# Minibinder mutations against an HTH cro/C1-type domain-containing protein

The target is a helix-turn-helix (HTH) cro/C1-type domain-containing protein, or possibly one domain of it. The binder is a 72-residue helical minibinder.

Target sequence: MLLFRLSDARLFASMKYYRDEAFLQKFGEQLRNIRKGKGFSQEDLANECGLPPSQIGRMERGQLNTAISYLPLIAKILKVPVKQLIDFD

Starting binder: SSAEENLEALIALRNILTNFEMRFTMQKLSELDAKGADTDSEEYKEAMAEIKANAEILDALEELIDEKAAQQ

A model of the two together, with the target as the first chain:
């Protein structure tokens, strides 16, 4: 079930949205700015989220499409609204 | 423009959320309800937490989409 869902989400995203790479790069920059402003290392944030140690760094470089359901947890740990994580131009 | 590209990406993300993530978590809850799972069980609590997380993300996405569309 989970493997089927993850496969479908990645396939769906890659087939529909050629600009997802640009969005993920901007998201990565936004996450980095907020994290640094709150004084978290990448490793500390990953540990607080229950994520592998390198995963925050990959997200910040636009290299990993993390499950969207992690956004509220990340926002909670960083003490920002969920909206702020994805509000960029 | 960058603003138009960001709006399209937010719409795409909302569609992925509603078509896949929310369907999966709602189906999971429905299966738990059908088998009479205890609402205090960890399995039930996890399903409810996922539903709540998805609702929070959807609220944020809808708000941003509306704001950015109004700026177009």

The site combines nonpolar target residues (F23, I68, L71, P72, V82, I86) with charged ones, including K26, K83, D87 and D89. Binder helix 1 lies against F23, and helix 2 runs from P72 toward D87. All structures and outcomes here are computed, not measured.

Mutations always refer to the binder. Each variant is built on and compared with the working design, the best so far.

## A9->I/L13->F

In helix 1, A9 rests on target F23, and L13 on F23 and I68. The variant's predicted grip on the target tightens, and it becomes the working design. The pose shifts: I9 reaches target A22 and K26 as well as F23, while F13 keeps the leucine's partners. Larger nonpolar side chains may cover this patch better.

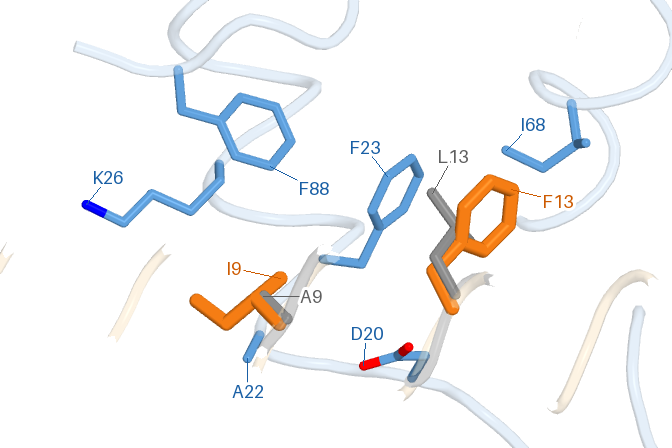
A9->I/L13->F near target A22, F23, K26 and I68, with the old binder overlaid on the new pose (old side chains gray, new ones orange, target residues blue). The close-ups each come from a single predicted structure, whose polar contacts are dashed; the text follows the consensus of the predictions, so the two can differ.

## I16->G/N54->L

I16 in helix 1 lies against target D20, while N54 in helix 2 has no lasting contact. Relative to the working design, predicted affinity rises, and both mutations are kept. G16 grazes target Y18, L54 stays clear, and binder N6 and I9 gain target F88. Removing a greasy group from beside a carboxylate may help.

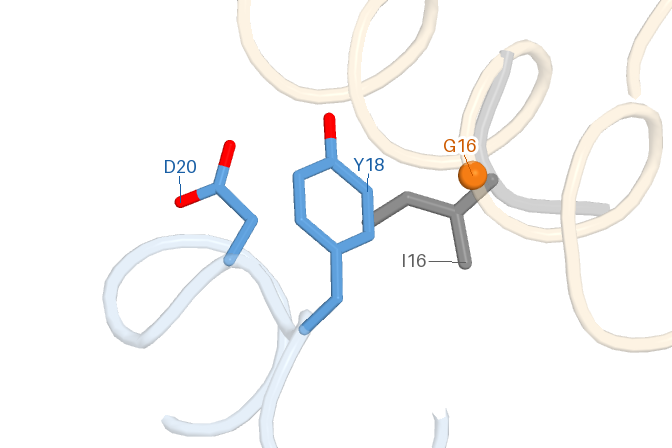
I16->G with target Y18 and D20.

## L64->R/E67->M

In helix 2, L64 touches target K83, I86 and D87, and E67 pairs with K83. The computed verdict on binding is worse. R64 forms a salt bridge to D87, but both positions lose K83, and binder K68 loses its own D87 bridge. The new pair apparently does not repay those losses.

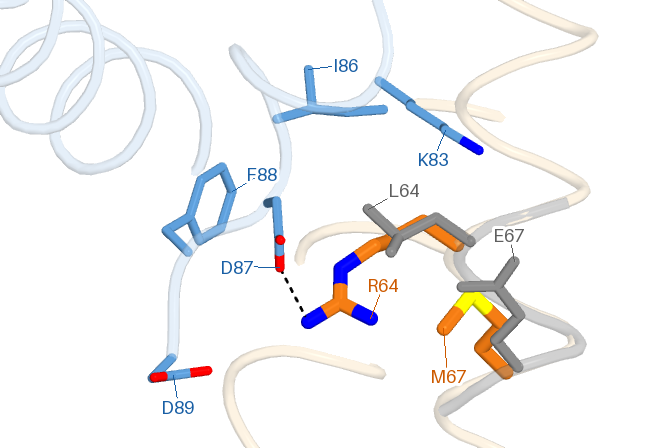
L64->R/E67->M near target K83, I86 and D87.

## L10->K/L17->D

In helix 1, L10 sits on target F23 and F88, and L17 brushes I68. These mutations severely undermine the modelled interaction. No reliable pose emerges, plausibly because burying charges against nonpolar residues is costly.

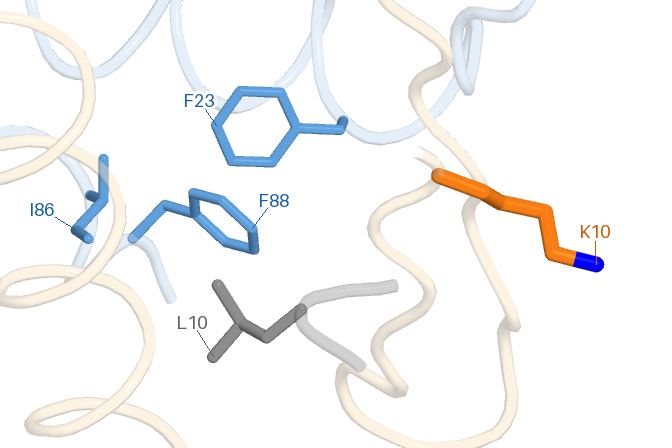
L10->K near target F23, I86 and F88, with the variant overlaid on the earlier pose.

## G16->A/L64->F

G16 grazes target Y18, and L64 contacts K83, I86 and D87. The variant's expected affinity trails far behind the working design's. The binder finds no convincing placement. A rigid ring may not fit at 64, though alanine's share is unknown.

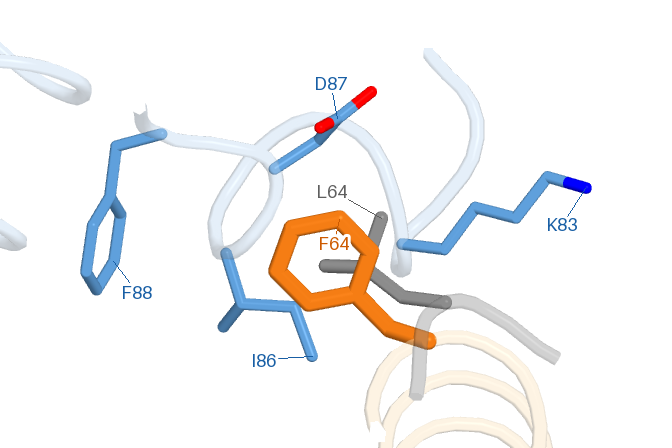
L64->F with target K83, I86, D87 and F88.

## A12->V/L64->V

A12 in helix 1 skims target Y18 and D20, while L64 lies on K83, I86 and D87. The predicted grip tightens, making this the working design. V12 just reaches target R19, and V64 keeps the leucine's partners. Binder F13 gains target D20, and binder E21 bridges to target K16 despite approaching the like-charged D20. Helix 1 may be better seated, but neither mutation can be credited alone.

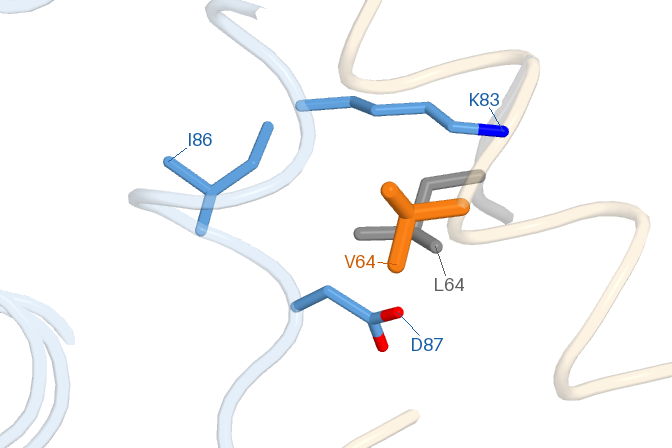
L64->V with target K83, I86 and D87.

## E21->Q/A53->Y

E21 in helix 1 forms salt bridges with target K16 and R19, and A53 in helix 2 touches S69 and P72. Predicted affinity falls far below baseline. In a shifted pose, Q21 lies on target M15, while Y53 adds L11 and a hydrogen bond to the S69 backbone. These contacts seem a poor trade for the salt bridges.

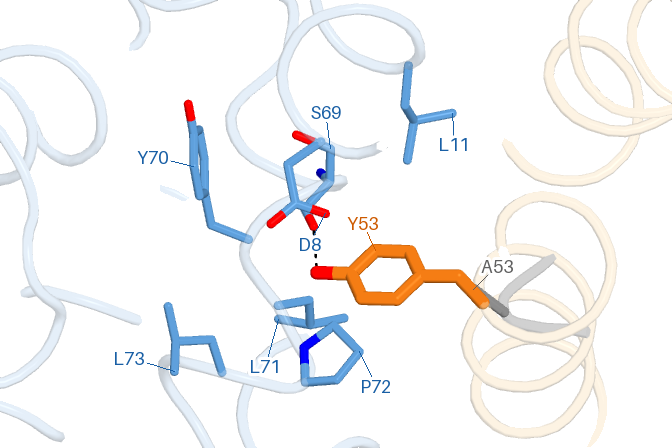
A53->Y near target L11, S69 and P72, with the old binder overlaid on the new pose.

## E21->F/A53->V

Again E21 starts out paired with target K16 and R19, and A53 rests on S69 and P72. Binding is predicted to worsen. The pose moves, F21 has no persistent partner, and V53 touches target F4 and P72. The missing acid at 21 is a plausible common cause.

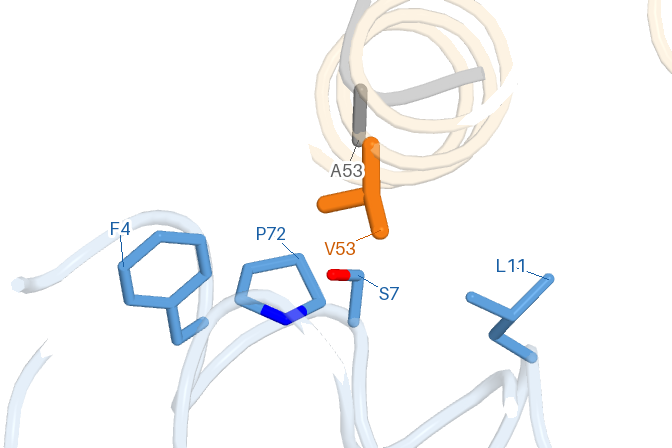
A53->V near target F4 and P72, with the old binder overlaid on the new pose.

## I9->A/V64->L

Both mutations restore starting residues: I9 touches target A22, F23 and F88, and V64 touches K83, I86 and D87. The modelled interaction is essentially undisturbed, and the working design stays. A9 trades F88 for K26, L64 keeps the same partners, and binder N6 regains hydrogen bonds to K26 and the F88 backbone. These may compensate for the smaller side chain at 9.

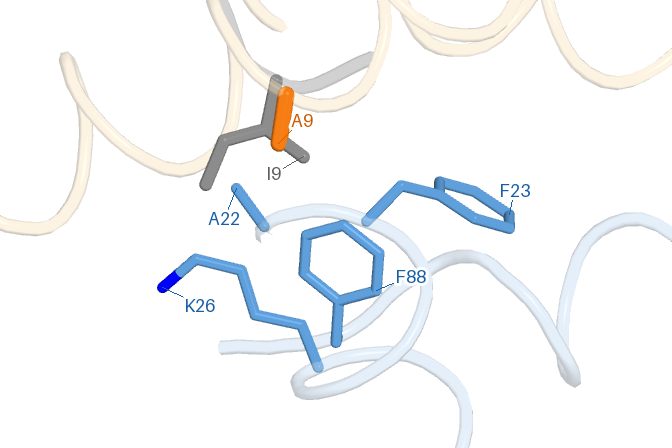
I9->A with target A22, F23, K26 and F88.

## G16->R/V64->L

G16 only grazes target R19, while V64 meets K83, I86 and D87. The variant's predicted affinity trails the working design's. L64 retains those contacts and R16 bridges to target D20, but binder E21 loses its bridges to K16 and R19. Arginine may disturb a more useful charge network.

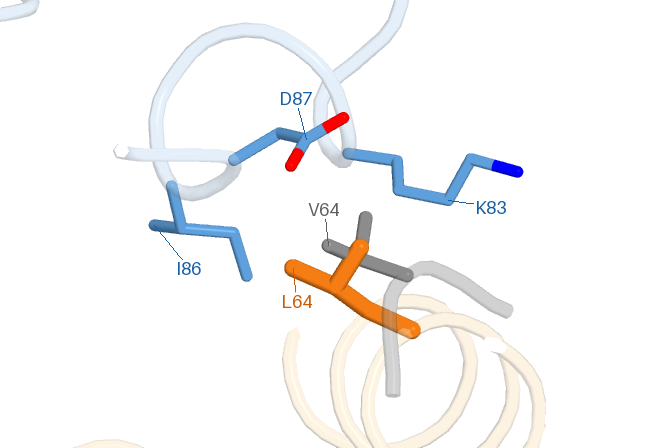
V64->L with target K83, I86 and D87.

## F13->E/E21->Q

F13 covers target D20, F23 and I68, and E21 pairs with K16 and R19. The computed grip loosens. E13 still touches F23 and I68, Q21 merely brushes K16, and binder L10 loses F23. An acid on nonpolar surface and the lost salt bridges could both contribute.

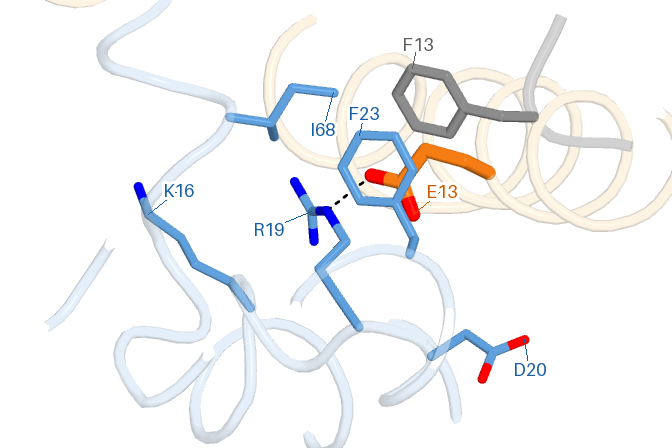
F13->E near target D20, F23 and I68.

## I57->M/V64->L

In helix 2, I57 nestles against target I68, L71 and P72, and V64 against K83, I86 and D87. Predicted affinity drops below baseline. M57 gives up I68 and reaches V82 and I86, while L64 keeps the valine's partners. Flexible methionine may fit less snugly than branched isoleucine.

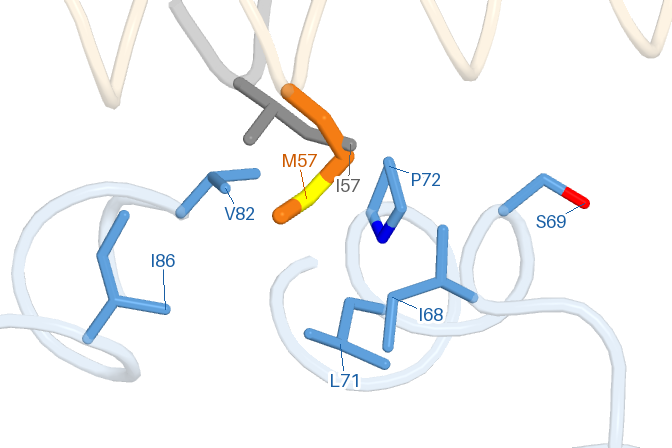
I57->M among target I68, L71, P72, V82 and I86.

## F13->P/E56->M

F13 lies on target D20, F23 and I68, and E56 in helix 2 on P72 and V82. The computed verdict on binding is much worse, with no dependable pose. Proline removes the aromatic ring and probably distorts helix 1, although M56 may also contribute.

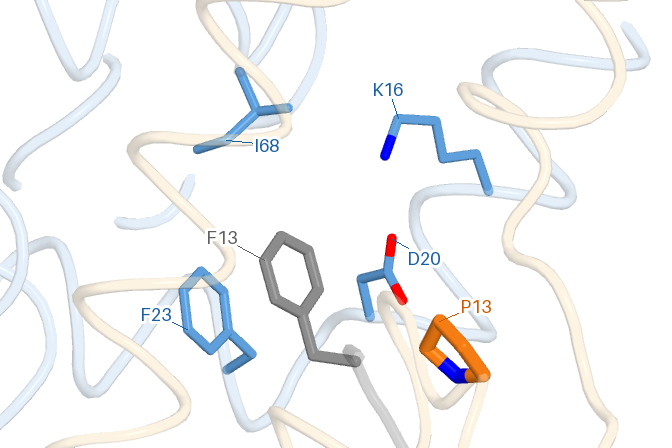
F13->P near target D20, F23 and I68, with the variant overlaid on the earlier pose.

## A53->F/A60->Y

In helix 2, A53 touches target S69 and P72, and A60 touches V82 and K83. These mutations leave the predicted interaction about as it was, and neither is kept. Both rings retain the alanines' partners, suggesting room for bulk with little reward. Size alone therefore seems unlikely to explain the earlier results at 53.

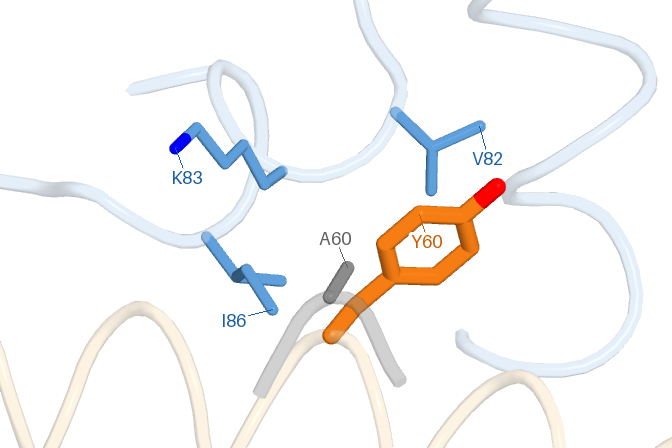
A60->Y with target V82, K83 and I86.

## E50->L/I57->M

E50 in helix 2 skims target S69, and I57 contacts I68, L71 and P72. The variant's expected affinity falls short of the working design's. L50 brushes I68 and S69 and M57 adds V82, but the pose shifts and helix 1 loses contacts with F23 and F88. Methionine at 57 is again suspect, though never tested alone.

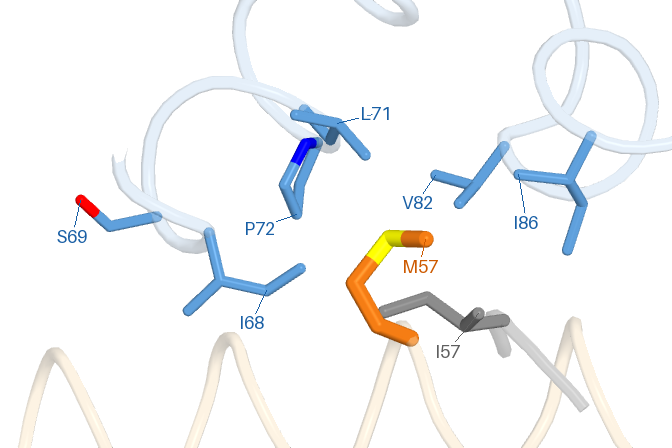
I57->M near target I68, L71, P72 and V82.

## F20->M/E50->D

F20 in helix 1 grazes target R19, and E50 grazes S69. The predicted grip loosens sharply. Neither new residue holds a contact, the pose shifts, and binder E21 loses its bridges to target K16 and R19. That loss may matter, but the faint original contacts do not explain so large an effect.

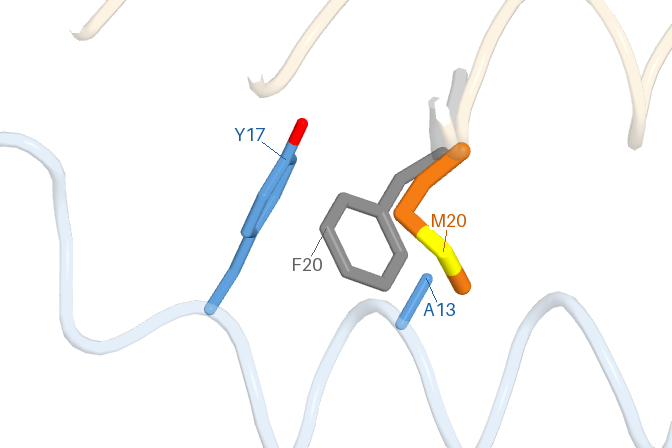
F20->M near target A13 and Y17, with the old binder overlaid on the new pose.

## V12->I/F20->H

V12 and F20, both in helix 1, each lightly touch target R19. Predicted affinity stays near baseline, so the working design stands. I12 still skims R19 and H20 has no stable partner, while binder E21 keeps its salt bridges. These peripheral positions seem to tolerate some change.

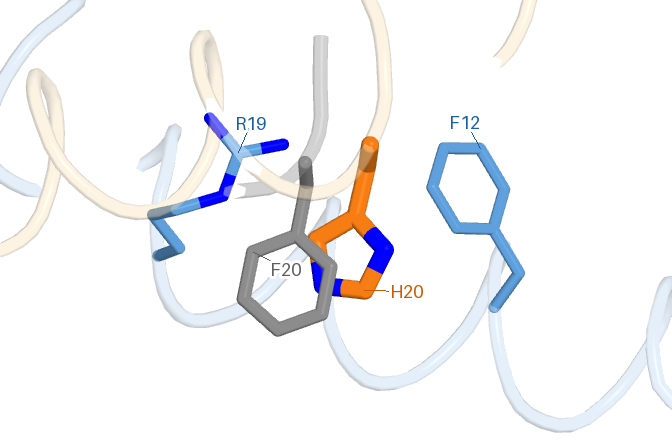
F20->H with target F12 and R19.

## The resulting design

The best design overall carries A9->I/A12->V/L13->F/I16->G/N54->L/L64->V. It is predicted to bind far better than the starting binder, with a confidently modelled interface.

Final binder: SSAEENLEILIVFRNGLTNFEMRFTMQKLSELDAKGADTDSEEYKEAMAEIKALAEILDALEEVIDEKAAQQ

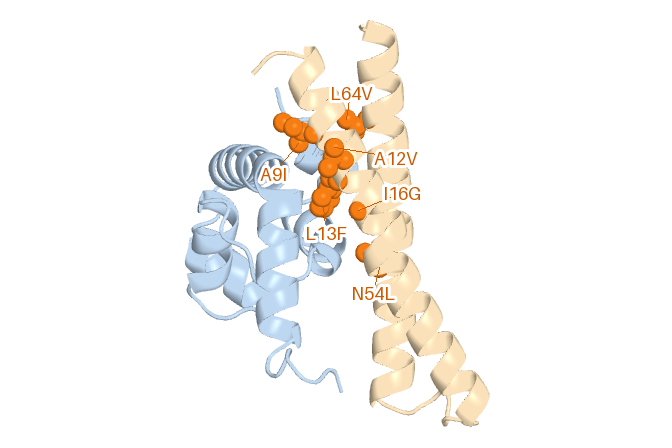
The final complex, with the target pale blue, the binder pale orange and side chains that differ from the start as orange spheres.

## What this target wants from a binder

The predictions favor a nonpolar center. On binder helix 1, L10 and F13 cover target F23, reaching F88 and I68 respectively, supported by L17 and by isoleucine or alanine at 9. On helix 2, I57 fits against target I68, L71 and P72, L61 covers I86, and position 64 suits valine or leucine. Alanine suffices at 53 and 60.

Around that center, the models favor complementary charges: binder E21 with target K16 and R19, binder E63 and E67 with target K83, and binder K68 with target D87. Glycine is the preferred residue among those tried at 16.

The predictions argue against charges at 10, 13 or 17, proline in helix 1, methionine at 57, arginine or phenylalanine at 64, and loss of the acid at 21. Because mutations come in pairs, each of these is an inference. A new salt bridge or hydrogen bond is best judged alongside the contacts it displaces.